Interviewer: The target is pyridoxamine 5'-phosphate oxidase from Planctomycetales, possibly just one domain of it: MDQNVSDSGERQKSIETLREMIRDIHIAMLTTRSEDGGLRSRPMITAKHEFEGQLWFFTHADDPKVGEIIKQNAVNLAYADPERDCYISITGQAELVRDQQKIELLWTDELEQWFPQGFADPKLALICVNVSEAEYWDANQNQLRGILQELFFETEQEVKHDRLKWSDATS

The starting design is a 77-residue minibinder: NEKYTLLYSEEEEEEDEDDGDEITTVHHTILYQDEDDPDKYFLAFRTITFKNGNIIEERLRQQPVTKEQAEEILARQ

The predicted pose of the binder on its target:
């Protein structure tokens, strides 16, 4: 039985829509919640990876934003392309990932400007943002507002035999 | 100073095979309480992936939970 029984076509369209909107926008503002209840944002380079529901970013494991994610994993990512009059707000949940093979897979030499010790830097880690919702404004499609939600990820549960339901059931 | 009181932990192990390699995935679910603020509880999920006995990936996320949620988790154990 197929694990993605109900909304697979709509989920695929949502994935393709967001993928196309952010393909050429390399910088996102990542917003995290600090322990004092405030919000903090900083620019992040999106790792070059075909979007399938997750966005990947390089970080140093001792960066203060990692501590914030550990204490509160809900995050926002904002992409903006003023030349196309396209703006995207992404809601998701972040994980710290230490996986050397994935680091090497996602690495490009352009990242040396941000991480001069290269992909062998022992402090290097990844932030994976599992996208749950995206809201966008795109003047070229005469669409003032669109919402891409739930369709990026399945509810996380006991892992079935395949890639089912990665989204958090509770928000 | 990062002091926490462990209230509950659970470990689940999955085994799989990928192209002749043994893959073991260990899932940790951890409930803990901040020692400096006893009203703060956190539910953490740590996943460690082994390939032929060697760690190849670690994932960590956590989320705050309410005292009521923490008590519900403890009551089921």
């Amino acid at each position: 039985m197929d694990q993605n029984v109900s909304d697979s076509g709509e989920r695929q369209k949502s994935i393709e829509t967001l993928r196309e909107m952010i393909r050429d926008i390399h910088i996102a503002m990542l917003t995290t919640r600090s322990e004092d209840g405030g919000l903090r944002s900083r620019p992040m380079i999106t790792a070059k990876h075909e979007f399938e529901g997750q966005l990947w970013f390089f970080t140093h494991a001792d960066d203060p934003k990692v501590g914030e994610i550990i204490k509160q994993n809900a995050v926002n990512l904002a992409y903006a392309d003023p030349e196309r009059d396209c703006y995207i707000s992404i809601t998701g949940q972040a994980e710290l990932v230490r996986d050397q093979q994935k680091i090497e897979l996602l690495w490009t030499d352009e990242l040396e400007q941000w991480f001069p010790q290269g992909f062998a830097d022992p402090k290097l880690a990844l932030i994976c943002v599992n996208v749950s919702e995206a809201e966008y404004w795109d003047a070229n499609q005469n669409q003032l507002r669109g919402i891409l939600q739930e369709l990026f990820f399945e509810t996380e549960q006991e892992v079935k035999h395949d890639r089912l339901k990665w989204s958090d059931a509770t928000s | 100073n990062e002091k926490y009181t462990l209230l509950y932990s659970e470990e689940e192990e999955e085994e799989d095979e990928d192209d002749g390699d043994e893959i073991t995935t260990v899932h940790h679910t951890i409930l803990y309480q901040d020692e400096d603020d006893p009203d703060k509880y956190f539910l953490a999920f740590r996943t460690i992936t082994f390939k032929n006995g060697n760690i190849i990936e670690e994932r960590l996320r956590q989320q705050p939970v309410t005292k009521e949620q923490a008590e519900e988790i403890l009551a089921r154990q």

How does it sit on the target?

Designer: The model finds no convincing place for it. All structures and outcomes here are computed predictions, and none comes from an experiment. Each variant is compared with the reference, meaning the best design so far.

Interviewer: What does Arg59Glu do, in the binder's fourth strand?

Designer: It is predicted to be damaging. The charge is reversed, but neither version is reliably docked, so no contact explains the loss.

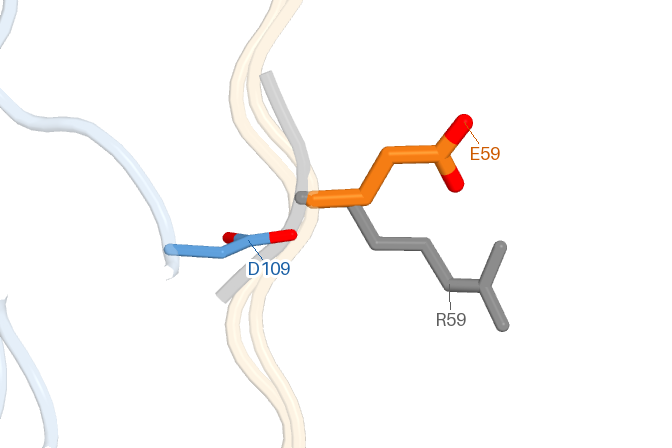
Arg59Glu with target Asp109, showing the old side chain in gray, the new one in orange and the target in blue. The close-ups each come from a single predicted structure, whose polar contacts are dashed; the text follows the consensus of the predictions, so the two can differ.

Interviewer: And Ile56Val, on the same strand?

Designer: That is predicted to be neutral. The side chain loses a methyl group, and the binder's placement stays uncertain.

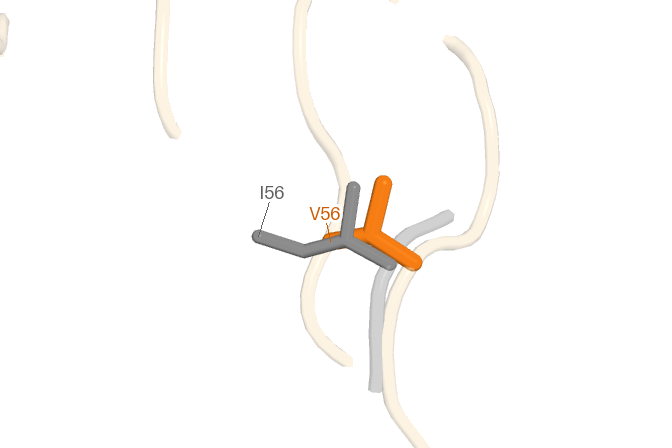
Ile56Val, with no target residue near enough to draw.

Interviewer: What about Arg59Val?

Designer: The variant is less likely to bind, by the model. Valine generally suits strands, but there is still no dependable interface to interpret.

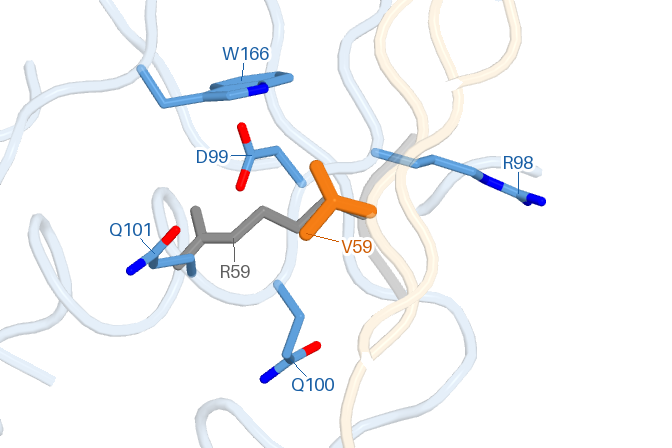
Arg59Val with target Arg98, Asp99, Gln100, Gln101 and Trp166.

Interviewer: And an aromatic residue there, Arg59Tyr?

Designer: It is predicted to be deleterious, again without a trustworthy pose to say why. The starting design remains the reference.

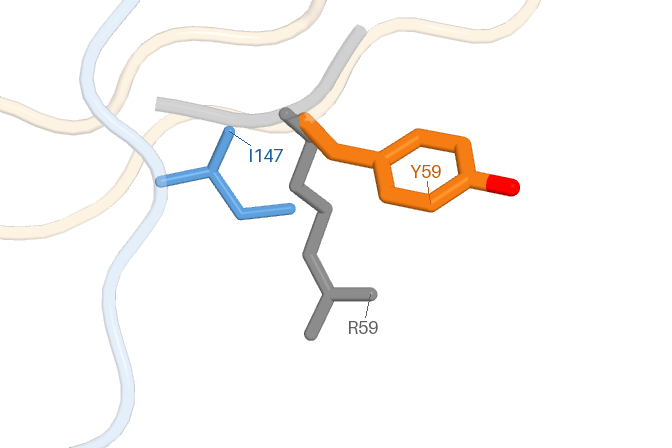
Arg59Tyr with target Ile147.

Interviewer: Two residues along, what happens with Arg61Ser?

Designer: The design becomes far more likely to bind, by the model. It now has a defined pose, with its fourth strand running along a target strand. Binder Ser61 hydrogen-bonds to target Asn73 and the backbone of target Ala94, and rests against target Glu95. Arginine was probably too bulky to let the strands meet, whereas serine fits and offers a hydroxyl. This variant becomes the reference.

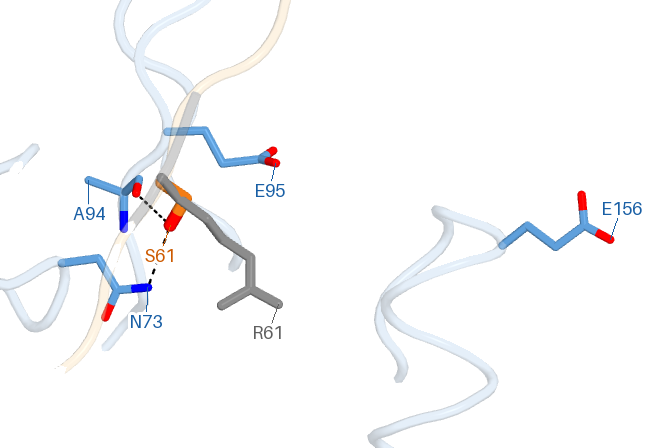
Arg61Ser with target Asn73, Ala94, Glu95 and Glu156.

Interviewer: How does Ile56Val fare on this background?

Designer: It is predicted to be tolerated, with no gain. Either residue only grazes target Arg98, Asp99 and Gln100. As the binder shifts, its Glu58 gains a salt bridge to target Arg98 and its Arg59 leans on target Glu95, but its Ser61 loses its hydrogen bonds. These effects may cancel, and the binder keeps Ile56.

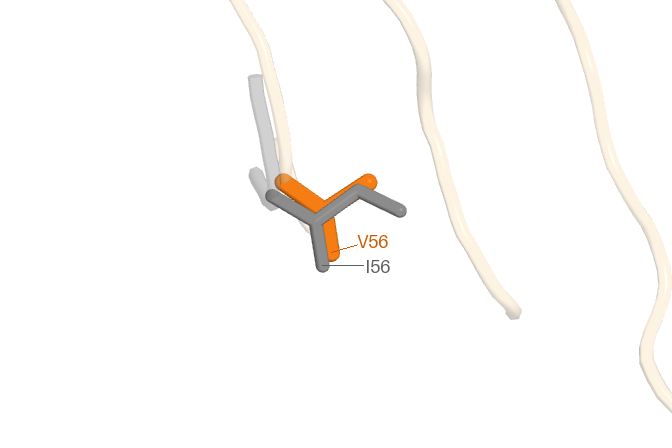
Ile56Val, with no target residue within drawing range.

Interviewer: What about Glu14Arg, in the binder's first strand?

Designer: Binding is about as likely as before, by the model. The pose moves, but neither side chain holds a lasting contact with the target, which may be why the charge matters little. The change is not kept.

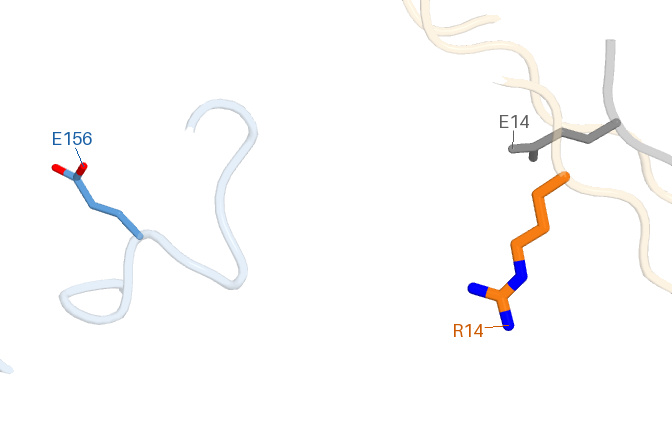
Glu14Arg with target Glu156.

Interviewer: And Ser61Gly?

Designer: That is predicted to be severely damaging. Serine's hydrogen bonds and its packing against target Glu95 disappear, and glycine merely brushes target Ile70 and Ala94. The binder moves, its Gln62 comes off target Ile70, and its Arg59 nears the like-charged target Lys102, although its Glu2 escapes target Glu35. Position 61 seems to need a small side chain, as opposed to none at all.

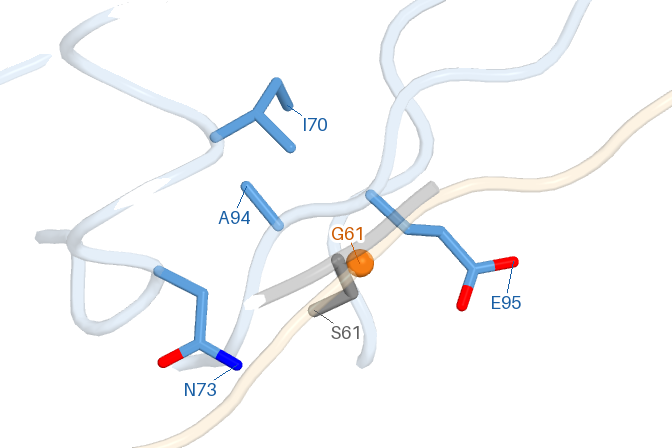
Ser61Gly with target Ile70, Asn73, Ala94 and Glu95.

Interviewer: What does Arg59Leu do?

Designer: It makes binding far less likely, by the model. In the reference, binder Arg59 forms a salt bridge with target Glu95 and lies against target Val97. With leucine, the binder can no longer be placed reliably. A hydrophobic side chain apparently cannot replace one that supplies both packing and positive charge.

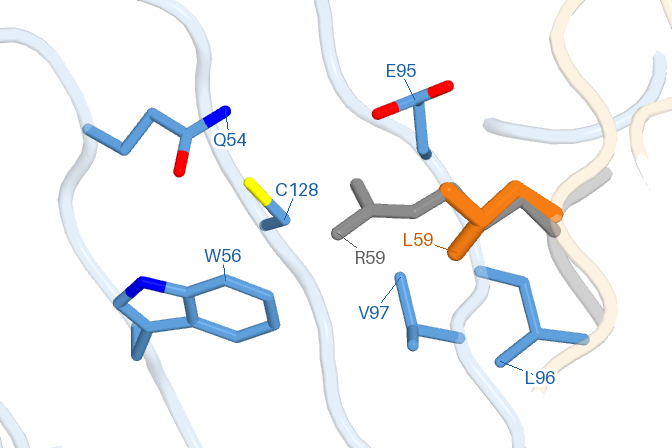
Arg59Leu, overlaid on the reference pose, with target residues including Trp56, Glu95 and Val97.

Interviewer: And Arg59Pro?

Designer: It is predicted to be strongly deleterious, and the defined pose is lost again. Proline also cannot pair with target Glu95, and its ring and missing backbone NH probably distort the strand.

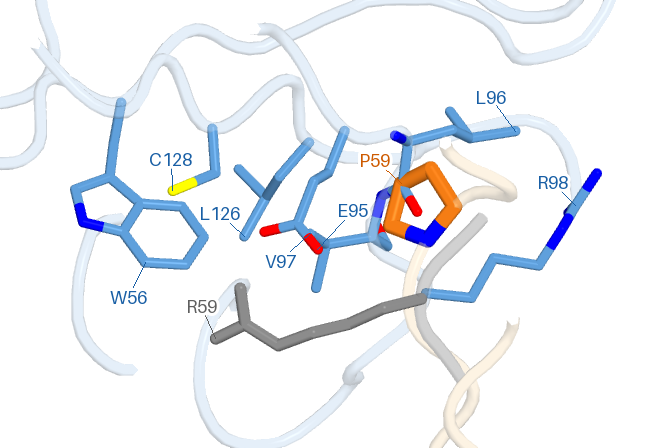
Arg59Pro, overlaid on the reference pose, with target residues including Glu95, Leu96, Val97 and Arg98.

Interviewer: Next door, what about Glu58Gln?

Designer: This variant is less likely to bind, by the model. Both residues make the same backbone hydrogen bond with target Arg98, though the pose shifts, so the contacts give no clear cause. A negative charge near that arginine may help.

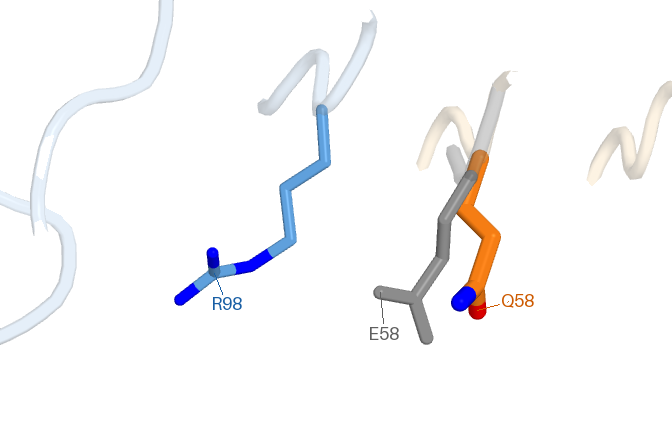
Glu58Gln with target Arg98.

Interviewer: How about Glu2Asp, in a loop at the binder's N-terminus?

Designer: The change is predicted to be neutral. Binder Glu2 forms a salt bridge with target Lys71 but also sits near the negative target Glu35. In the adjusted pose, the shorter aspartate engages neither, so an attraction and a repulsion may be lost together. The reference stands.

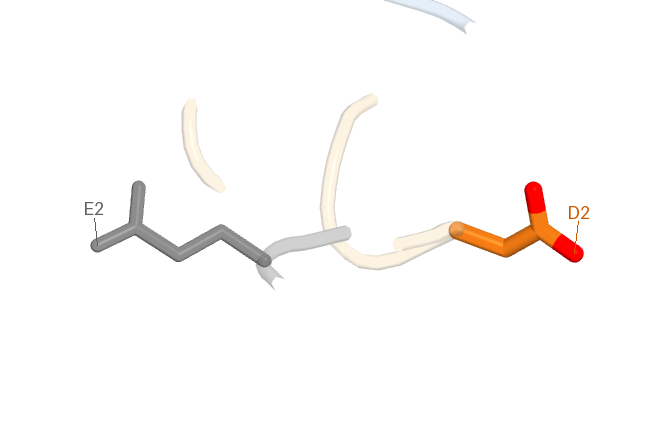
Glu2Asp, with no target residue close enough to show.

Interviewer: Back on the fourth strand, what does Gln62Gly do?

Designer: It is predicted to be highly advantageous. Glutamine packed against target Ile70 and Lys71 and hydrogen-bonded to their backbones, while its own backbone paired with target Asn73. Glycine keeps that pairing and adds a backbone-to-backbone bond with target Ile70. The binder resettles, so that its Tyr4 hydrogen-bonds to target Lys71 and its Leu60 meets target Ile70. Removing the side chain plausibly lets the backbones fit more closely. The reference now carries Arg61Ser/Gln62Gly.

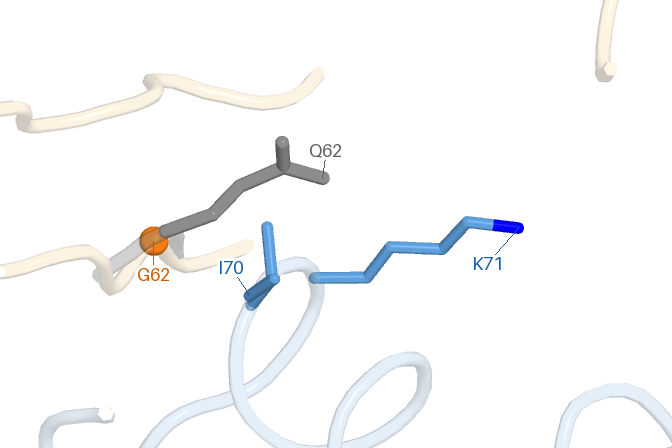
Gln62Gly with target Ile70 and Lys71.

Interviewer: And Gln63Arg?

Designer: That is predicted to be tolerated, but it is not carried forward. Both residues skim target Lys71, Gln72 and Asn73, and as the pose moves, a faint contact passes from target Glu158 to Asp162. These seem too glancing to matter.

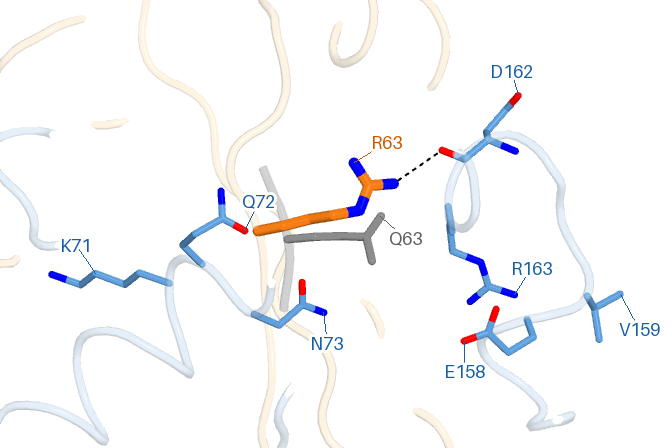
Gln63Arg with target residues including Lys71, Gln72, Asn73, Glu158 and Asp162.

Interviewer: What about Glu15Ile, in the first strand?

Designer: By the model, it is about as likely to bind as the reference, which stays. Neither residue steadily engages the target. The binder shifts and its Tyr4 loses the hydrogen bond to target Lys71, suggesting that this bond is dispensable.

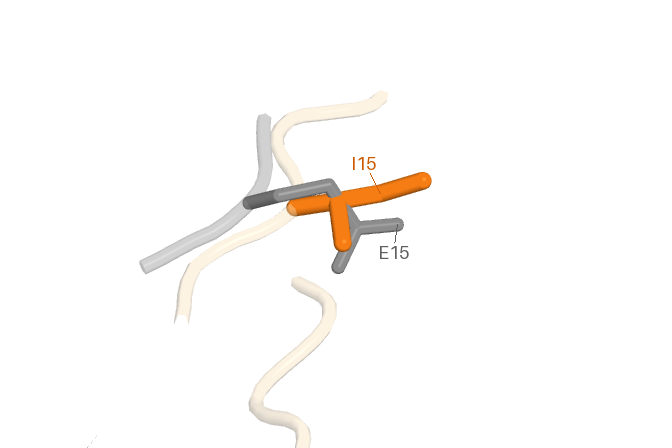
Glu15Ile, with no target residue near enough to appear.

Interviewer: With glycine at binder position 62, what does Ser61Gly do?

Designer: It is predicted to be deleterious. Here the serine rests against target Glu95 without its earlier hydrogen bonds, while glycine, in a shifted pose, only grazes target Ile70. Lost packing or a floppier strand could explain the drop on both backgrounds.

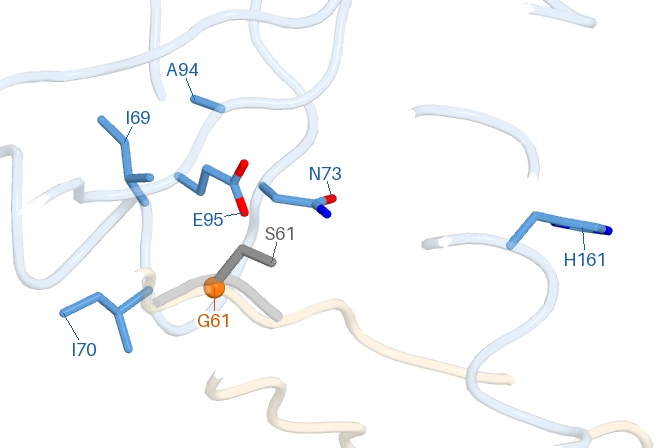
Ser61Gly with target Ile69, Ile70, Asn73, Ala94, Glu95 and His161.

Interviewer: Which design comes out best overall?

Designer: The one with Arg61Ser/Gln62Gly, which has a confidently predicted interface and is far more likely to bind than the start, by the model: NEKYTLLYSEEEEEEDEDDGDEITTVHHTILYQDEDDPDKYFLAFRTITFKNGNIIEERLSGQPVTKEQAEEILARQ

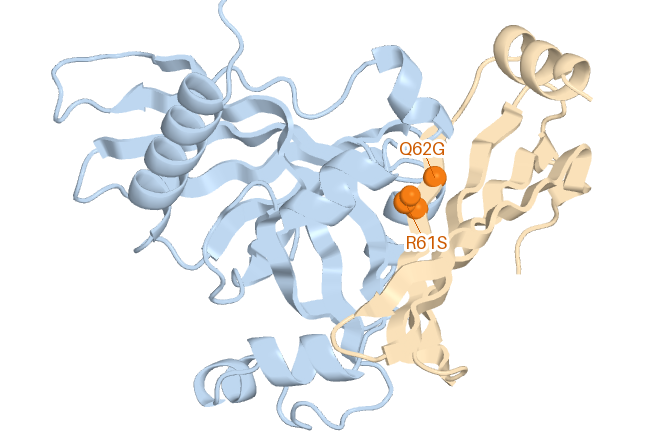
The whole complex, with the target in pale blue, the binder in pale orange and Arg61Ser/Gln62Gly as orange spheres.

Interviewer: So what does this target want from a binder?

Designer: The predictions favor a strand that pairs with the target's backbone: binder Glu58 with target Arg98, binder Leu60 with target Leu96, and binder Gly62 with target Ile70 and Asn73.

Along that strand, they favor glutamate over glutamine at 58, arginine at 59 to reach target Glu95 and Val97, a small serine at 61, and glycine at 62. Binder Leu60 adds hydrophobic packing against target Ile70 and Leu96, though no variant tests it. Also untested are the flanking contacts of binder Phe45 with target Lys160 and His161, binder Glu57 with target Val97 and Asp99, and binder Pro64 with target Gln72.

The changes at binder positions 2, 14, 15, 56 and 63 make little predicted difference. What the predictions disfavor in the binder is replacing Arg59, neutralizing Glu58, keeping glutamine at 62, or having either arginine or glycine at 61.